The target, a YdhG-like domain-containing protein from Actinomycetes, has the sequence: MNSSAYEKDPRVDAYIDALPSWQQVLCRRLRDLAHAADPELTETIKRTVQPYFVLEGNVCALLAARDHVNLFVYDGAIVDDPHGLVTAGHQNSTARTIGFREGDAIDEPALLEFLRQVIANNRAGGWRAIKGLR

The starting design, a 65-residue minibinder, has the sequence: MEEIIEIIEKILKIIDKLFNYFVVLGEFDEDTKAFIKFLIALYKFLSEIKGDDDDGYAEQFEEEL

Structure prediction before any mutation:
Amino acid sequence: MNSSAYEKDPRVDAYIDALPSWQQVLCRRLRDLAHAADPELTETIKRTVQPYFVLEGNVCALLAARDHVNLFVYDGAIVDDPHGLVTAGHQNSTARTIGFREGDAIDEPALLEFLRQVIANNRAGGWRAIKGLR
Amino acid sequence: MEEIIEIIEKILKIIDKLFNYFVVLGEFDEDTKAFIKFLIALYKFLSEIKGDDDDGYAEQFEEEL
């Protein structure tokens, strides 16, 4: 399934195109997976330079660093992580980080499931609405 | 009053670019680390004055130190 027919923001293209080859491959796949999670998801630039993926609020963002790529997942703290995707951010009360280094594989079915839950939570009114139900 | 908010927004945009530059560098001496820590604190302060929800941006960068 290659449902990657989504509207690409040329600024996100520019961000990814400037990266080392292995980061380009990884970021392009993460971008495709974010859009595969839901056809209504859109992309933009926030924080002046960063690719953001948005559906009724922030879903995730890319951060390409010297030797790794992070997928920063908004409100990931309230999403179950049975496959152990989250690598950092546990001290953050709301967000989580899924980090990748050169040679790491993406657990694509697990990531899609994780991102779909984030999107579902956004549609339900977001973290504050869900927290209030607890 | 709008003039102050515009200045703050310009400063925040400069800090955004600096954060990205430092993340790409990946290694810093002690003076640079101290400067980055100052920028993180300034970013949080100016964002609060502007009334923005943080969105966890500063935490993304703090993880890189």
């Amino acid at each position: 399934m290659n449902s990657s027919a989504y509207e690409k923001d040329p600024r996100v293209d520019a961000y990814i195109d400037a990266l080392p080859s292995w980061q380009q491959v990884l970021c392009r796949r993460l971008r495709d997976l974010a859009h595969a999670a839901d056809p209504e998801l859109t992309e933009t630039i926030k924080r002046t330079v960063q690719p953001y993926f948005v559906l009724e609020g922030n879903v995730c963002a890319l951060l390409a660093a010297r030797d790794h790529v992070n997928l920063f997942v908004y409100d990931g703290a309230i999403v179950d992580d049975p496959h152990g995707l989250v690598t950092a951010g546990h001290q953050n009360s709301t967000a989580r980080t899924i980090g990748f280094r050169e040679g790491d594989a993406i657990d694509e079915p697990a990531l899609l499931e994780f991102l779909r839950q984030v999107i579902a939570n956004n549609r339900a009114g977001g973290w504050r609405a869900i927290k209030g139900l607890r | 009053m709008e003039e102050i908010i515009e200045i703050i927004e310009k400063i925040l945009k400069i800090i955004d670019k600096l954060f990205n530059y430092f993340v790409v560098l990946g290694e810093f001496d002690e003076d640079t680390k101290a400067f980055i820590k100052f920028l993180i604190a300034l970013y949080k302060f100016l964002s609060e004055i502007k009334g923005d929800d943080d969105d966890g941006y500063a935490e993304q960068f703090e993880e890189e130190l």

The site spans strands and loops of the target. The binder's first helix lies against target loop residues Arg47, Thr48, Val49, Ala65 and Arg66. Its third helix crosses the target's strands at Gln50, Leu63, Asn70, Phe72 and Thr97, and the acidic loop preceding that helix meets target Arg47 and Tyr74. All structures and binding effects here are computed, not measured, and may be mistaken. Each trial modifies the best design so far, called the parent.

The first trial makes E59L in the third helix, where the glutamate only grazes target Asn92. The calculation strongly disfavors it. Leucine packs against target Phe72, Gly89, Asn92, Ala95 and Arg96, but binder Glu27 loses its salt bridge to target Arg66, and binder Asp55 leaves target Tyr74. The local packing apparently comes at a greater cost elsewhere.

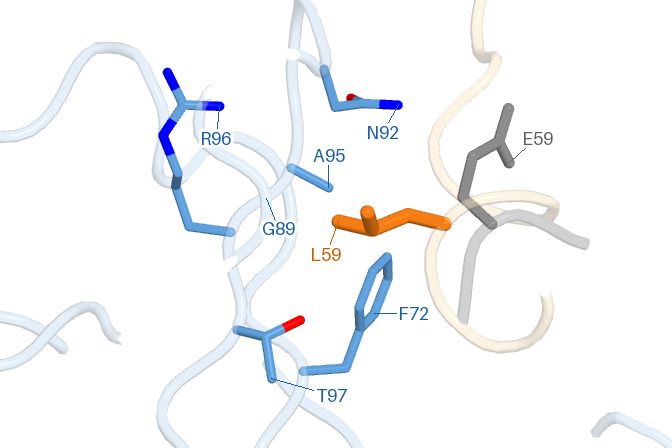
E59L is shown with the old side chain in gray, the new one in orange, and target residues including Phe72 and Asn92 in blue. The close-ups each come from a single predicted structure, whose polar contacts are dashed; the text follows the consensus of the predictions, so the two can differ.

The second trial combines K17L, Y57W and E59H, at positions that touch target Thr48, Arg47 and, lightly, Asn92. It comes out far behind in the prediction. Leucine and tryptophan keep the old partners, histidine reaches target Phe72, and the binder shifts. The larger rings may force that movement, although neither is tested alone.

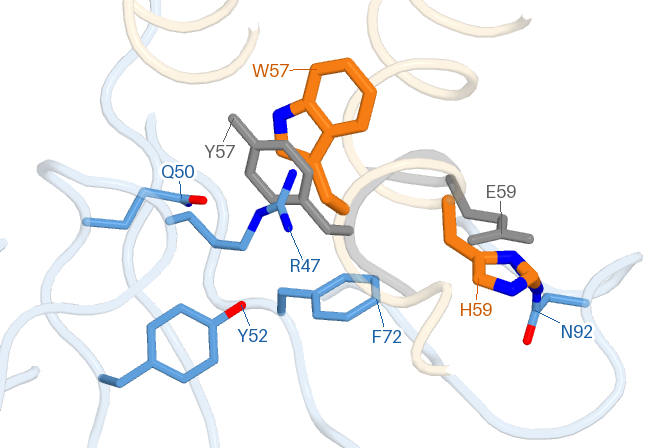
E59H and Y57W appear with target Arg47, Phe72 and Asn92.

Trial three makes L25K in the first helix, where the leucine is in marginal contact with target Arg66. The substitution is predicted to improve binding and enters the parent. Lysine is just as peripheral, so the contacts do not explain the gain.

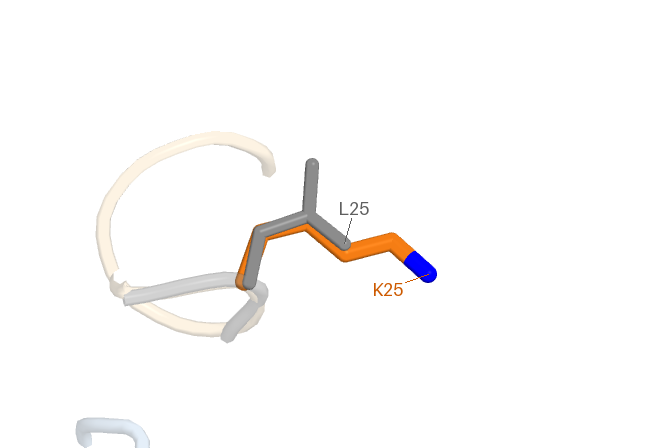
L25K is shown with no target residue near enough to draw.

In trial four, E63N replaces a third-helix glutamate that rests on target Ala88 and hydrogen-bonds to Thr97 and the Gly89 backbone. The predicted effect is negative. Asparagine only skims target Gly89, Asn92 and Thr97, suggesting that a shorter, neutral side chain holds this patch poorly.

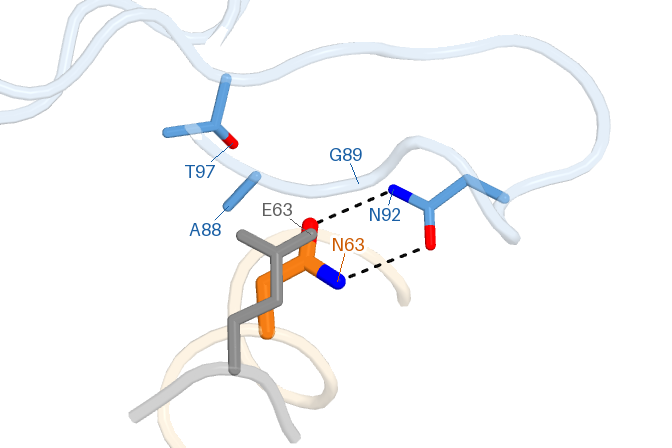
E63N is drawn beside target Ala88, Gly89, Asn92 and Thr97.

Trial five alters the third helix with G56R, F61R and E63D. The glycine backbone bonds to target Asn92, the phenylalanine lies on target Leu63, and the glutamate meets target Ala88, Gly89 and Thr97. The variant is expected to be a much weaker binder, and cannot be placed reliably on the target. Arginines plausibly suit neither the hydrophobic strand surface nor the neighborhood of target Arg47.

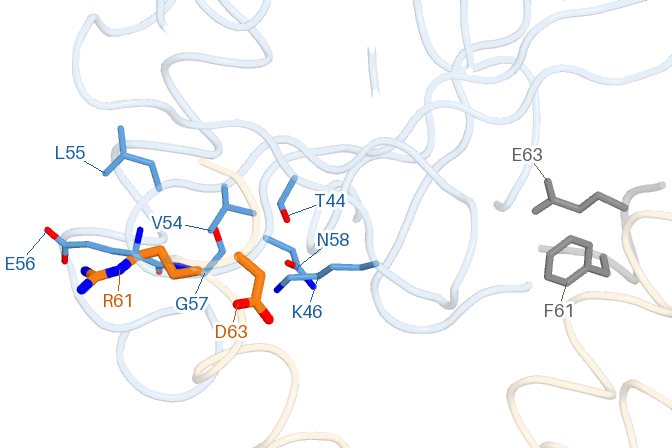
F61R and E63D are shown with the variant overlaid on the parent's pose, with target residues including Lys46, Leu55 and Glu56.

Trial six joins V24Y, D55W and Q60L. The valine brushes target Ala64 and Arg66, the loop aspartate pairs with target Arg47 and bonds to Tyr74, and the glutamine covers target Phe72. Binding is predicted to suffer greatly. Tyrosine makes only glancing contacts and leucine stays on Phe72, while tryptophan finds no stable partner. Binder Asp54 takes over Arg47 and Tyr74, but removing a charge opposite the arginine may still be costly.

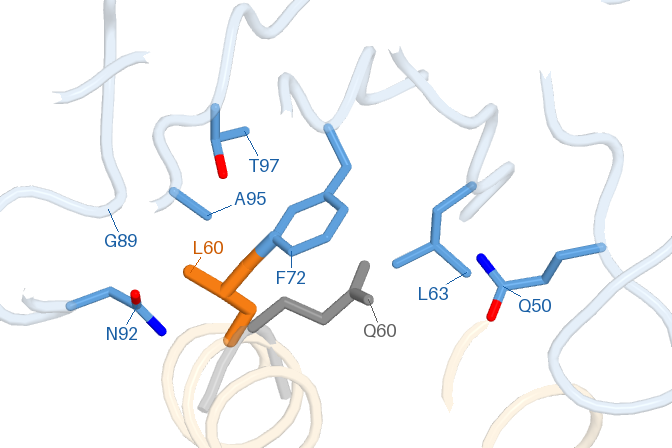
Q60L is seen among target Gln50, Leu63 and Phe72.

The seventh trial makes D16E, V23Y and Q60M. The aspartate contacts target Arg47 and Thr48, and the glutamine target Phe72. The valine sits on target Leu63 and Ala65, its backbone bonded to that of Arg66. The calculation heavily disfavors the set and yields no dependable arrangement of the complex. Tyrosine may be too bulky for the valine's close fit, though the cause is not isolated.

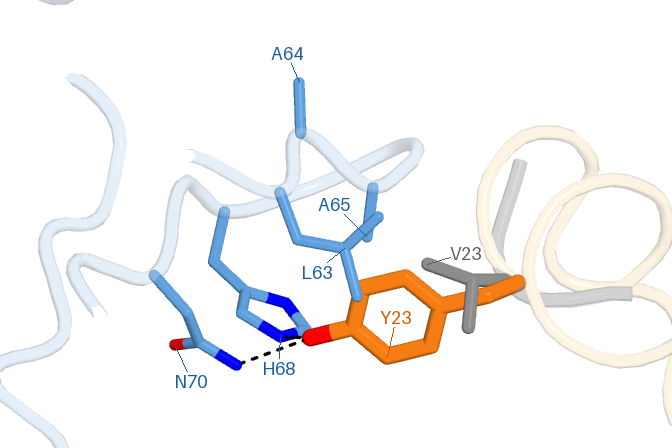
V23Y is shown near target Leu63, Ala65 and His68.

Trial eight brings together V24Y, D55Q and E63T, changing the valine near target Ala64, the aspartate paired with target Arg47, and the glutamate bonded to target Gly89 and Thr97. It comes out behind in the prediction. Tyrosine now packs against target Ala64 and Ala65, and threonine bonds to target Asn92, but glutamine abandons Arg47. Losing the acids seems to outweigh the added packing.

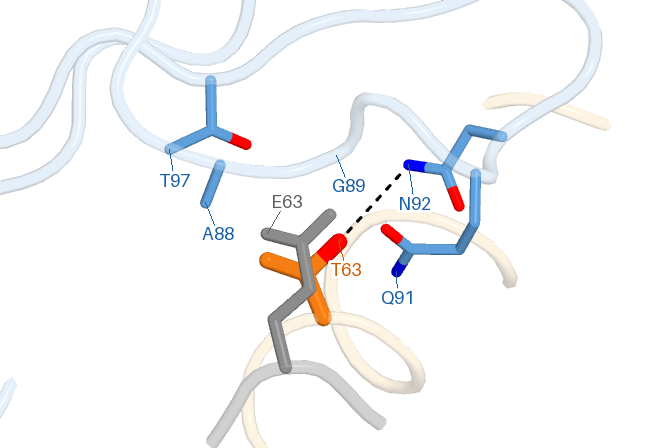
E63T appears with target Gly89, Asn92 and Thr97.

Trial nine makes K13E, D16E and N20Y along the first helix. The lysine grazes target Thr48, the aspartate contacts Arg47 and Thr48, and the asparagine lies on Val49. The calculation favors the combination, which becomes the parent. Binder Glu16 bonds to both the side chain and backbone of target Thr48, and the new tyrosine spans target Tyr15 and Val49, while binder Glu13 stays peripheral. Longer reach and a broader aromatic surface could both contribute.

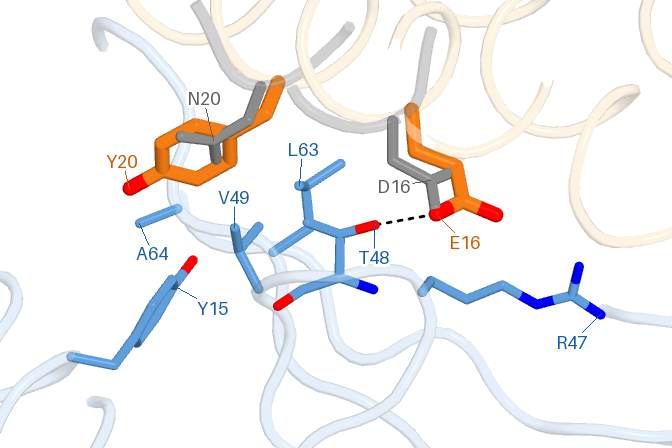
D16E and N20Y are drawn with target Tyr15, Arg47, Thr48 and Val49.

Trial ten tests E16D, D54E and F61W. In the parent, the glutamate bonds to target Thr48, the loop aspartate engages target Arg47 and Tyr74, and the phenylalanine just reaches target Leu63. The predicted effect is strongly negative. Tryptophan packs more fully on Leu63, but binder Asp16 misses the Thr48 backbone, and binder Glu54 loses both the salt bridge and Tyr74. The length of an acid appears to matter even when its charge is preserved.

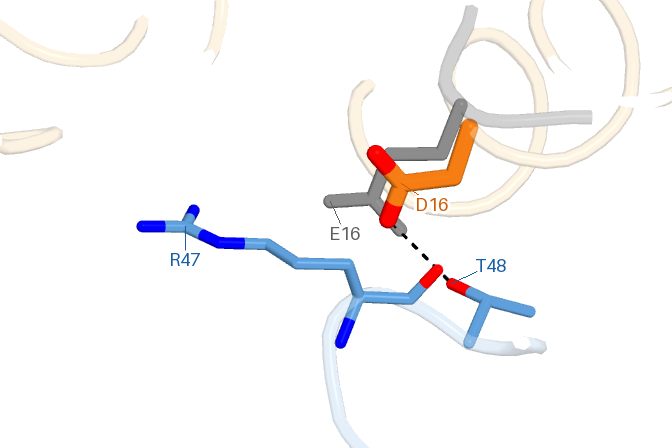
E16D is shown beside target Arg47 and Thr48.

In trial eleven the substitutions are K25V, D52E and E64D. The lysine and aspartate have little or no target contact, whereas the glutamate bonds to target His68 and Asn70. Together they are predicted to impair binding. Binder positions 25 and 52 remain uninvolved, and binder Asp64 keeps only His68, probably because it is too short to bridge to Asn70.

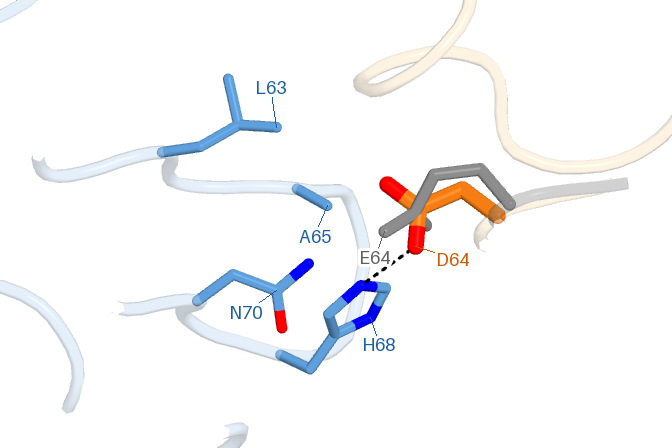
E64D is seen with target His68 and Asn70.

Trial twelve shortens binder glutamates through E16D, E59D and E63N. Their target partners are, respectively, Arg47 and Thr48, Ser93, and Ala88 and Gly89. A weaker binder is expected. Binder Asn63 bonds to target Gln91, Asn92 and Thr97, yet the bonds to Ser93 and the Thr48 backbone disappear. The new polar contacts apparently do not repay the loss.

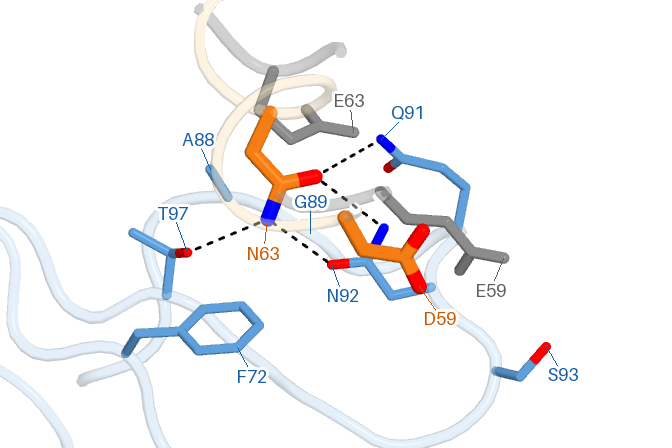
E63N and E59D appear near target Gln91, Asn92, Ser93 and Thr97.

Trial thirteen makes V23L, V24T and E63D. The valines face the target stretch from Leu63 to Arg66, and the glutamate rests on target Ala88 and Gly89. The variant falls behind in the prediction. Leucine preserves its predecessor's contacts, threonine remains marginal, and aspartate keeps Ala88 while bonding to the Gly89 backbone. These modest differences offer no clear explanation.

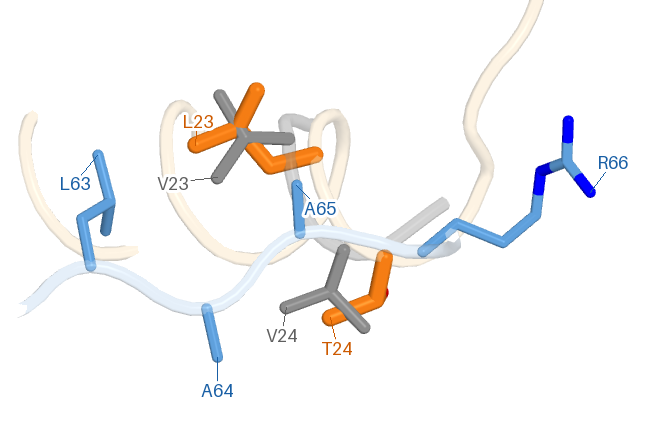
V23L and V24T are drawn against target Leu63, Ala64, Ala65 and Arg66.

Trial fourteen combines E13L and E16D, both facing target Thr48, with G56D, where the glycine backbone bonds to target Asn92. It is disfavored by the calculation. Leucine stays peripheral and binder Asp16 again misses the Thr48 backbone. Binder Asp56 lies against target Phe72, Tyr74 and Ala95, close to target Asp75, where it probably suffers both desolvation and charge repulsion.

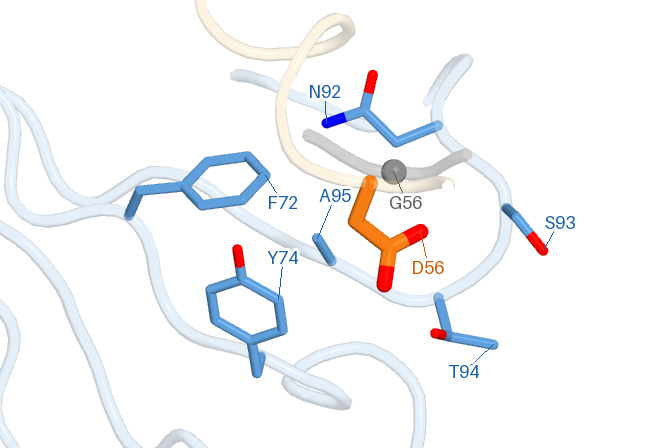
G56D is shown among target Phe72, Tyr74 and Ala95.

Trial fifteen introduces Y43F, D54Y and E59K. The second-helix tyrosine bonds to target Arg47, the aspartate holds target Arg47 and Tyr74, and the glutamate bonds to target Ser93. The computed effect on binding is negative. Phenylalanine merely packs against Arg47, the new tyrosine hardly reaches it, and lysine rests on target Asn92 as the binder shifts. Removing the hydroxyl and carboxylate around the arginine may loosen an anchor.

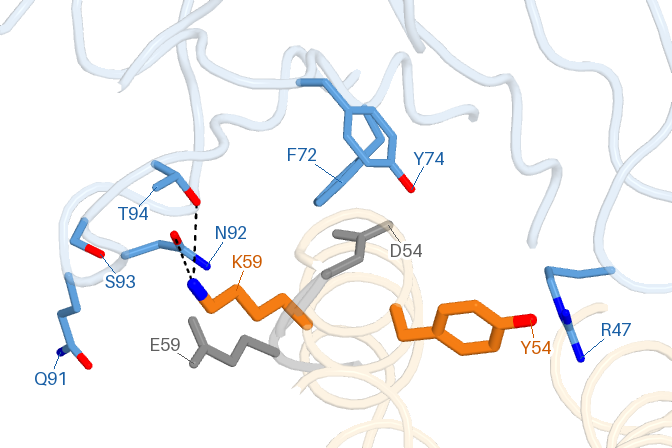
E59K and D54Y appear with target Arg47, Tyr74, Asn92 and Ser93.

Trial sixteen makes K17L, V24R and G56A. The lysine lies on target Thr48, the valine skims target Ala64, Ala65 and Arg66, and the glycine bonds to target Asn92. This variant comes out ahead in the prediction and becomes the parent. Leucine keeps Thr48, arginine bonds to target Gln23 and the backbones of Ala64 and Ala65, and alanine nestles against target Phe72 and Tyr74. Binder Asp52 also gains a salt bridge to target Arg47. A long donor reaching backbone carbonyls and a methyl group meeting aromatic rings are both plausible benefits, but their shares cannot be separated.

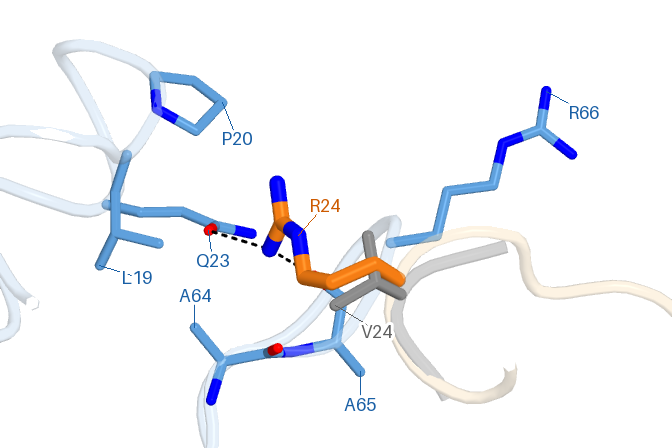
V24R is drawn with target Gln23, Ala64, Ala65 and Arg66.

Trial seventeen tests E16D alone, replacing the glutamate that lies along target Arg47 and bonds to Thr48. It is predicted to impair binding. Aspartate retains both partners, but binder Arg24 loses its packing on target Ala65, and binder Glu27 its salt bridge to target Arg66. The shorter side chain may draw the helix into a position less suited to those distant contacts.

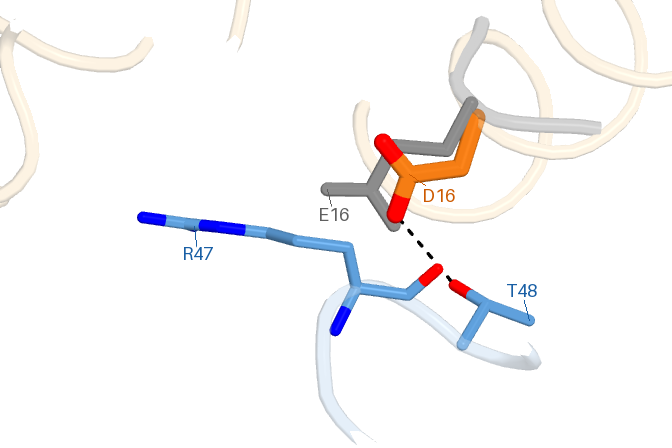
E16D is seen next to target Arg47 and Thr48.

Trial eighteen makes E13Q, E63D and E64P. Binder Glu13 grazes target Thr48, binder Glu63 contacts target Ala88, Gly89, Asn92 and Thr97, and binder Glu64 bonds to target His68 and Asn70. The calculation disfavors the variant. Glutamine stays marginal, aspartate bonds only to the Gly89 backbone, and proline has no lasting contact. Lost hydrogen bonds are a likely cause, and proline may also fray the helix end.

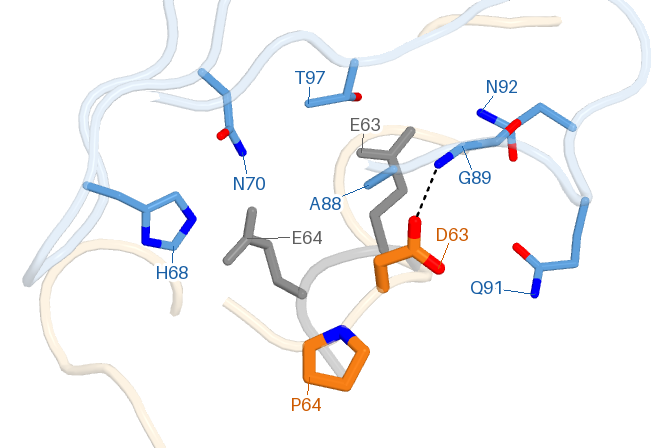
E63D and E64P are shown with target His68, Asn70, Gly89 and Thr97.

The best design overall comes from trial sixteen and has the sequence: MEEIIEIIEKILEIIELLFYYFVRKGEFDEDTKAFIKFLIALYKFLSEIKGDDDDAYAEQFEEEL

It carries K13E, D16E, K17L, N20Y, V24R, L25K and G56A. Its interface is modelled with confidence, and it is expected to be a much stronger binder than the starting design.

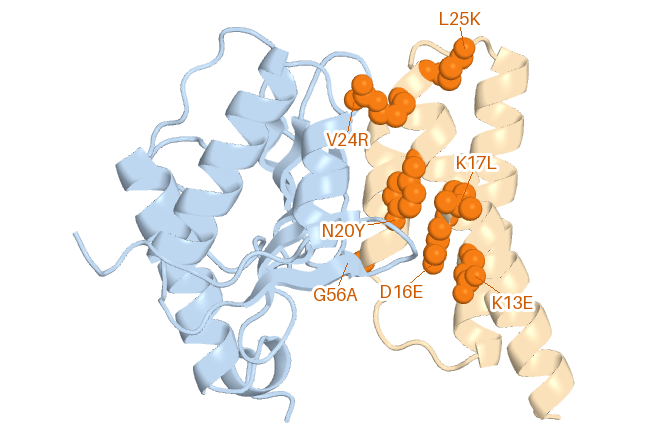
The whole complex is shown with the target in pale blue, the binder in pale orange, and side chains that differ from the start as orange spheres.

The predictions favor a binder that surrounds target Arg47 with acids and tyrosines, here its own Glu16, Asp52, Asp54, Tyr20, Tyr43 and Tyr57, with glutamate preferred to aspartate at position 16. Opposite the target stretch from Leu63 to Arg66, they favor a compact Val23, a long donor such as Arg24, and an acidic Glu27 on the binder. Target Phe72 and Tyr74 appear to suit a small nonpolar residue at binder position 56, with binder Gln60 alongside. Binder glutamates 59, 63 and 64 supply the reach for target Ser93, Asn92, Thr97, His68 and Asn70.

The predictions disfavor shortening or neutralizing those glutamates, replacing binder Asp54 or Asp55, enlarging binder Val23, and placing a charge at binder position 56. Among these interface preferences, only those at binder positions 16, 59 and 63 rest on single substitutions, and the others are inferred from combinations and modelled contacts.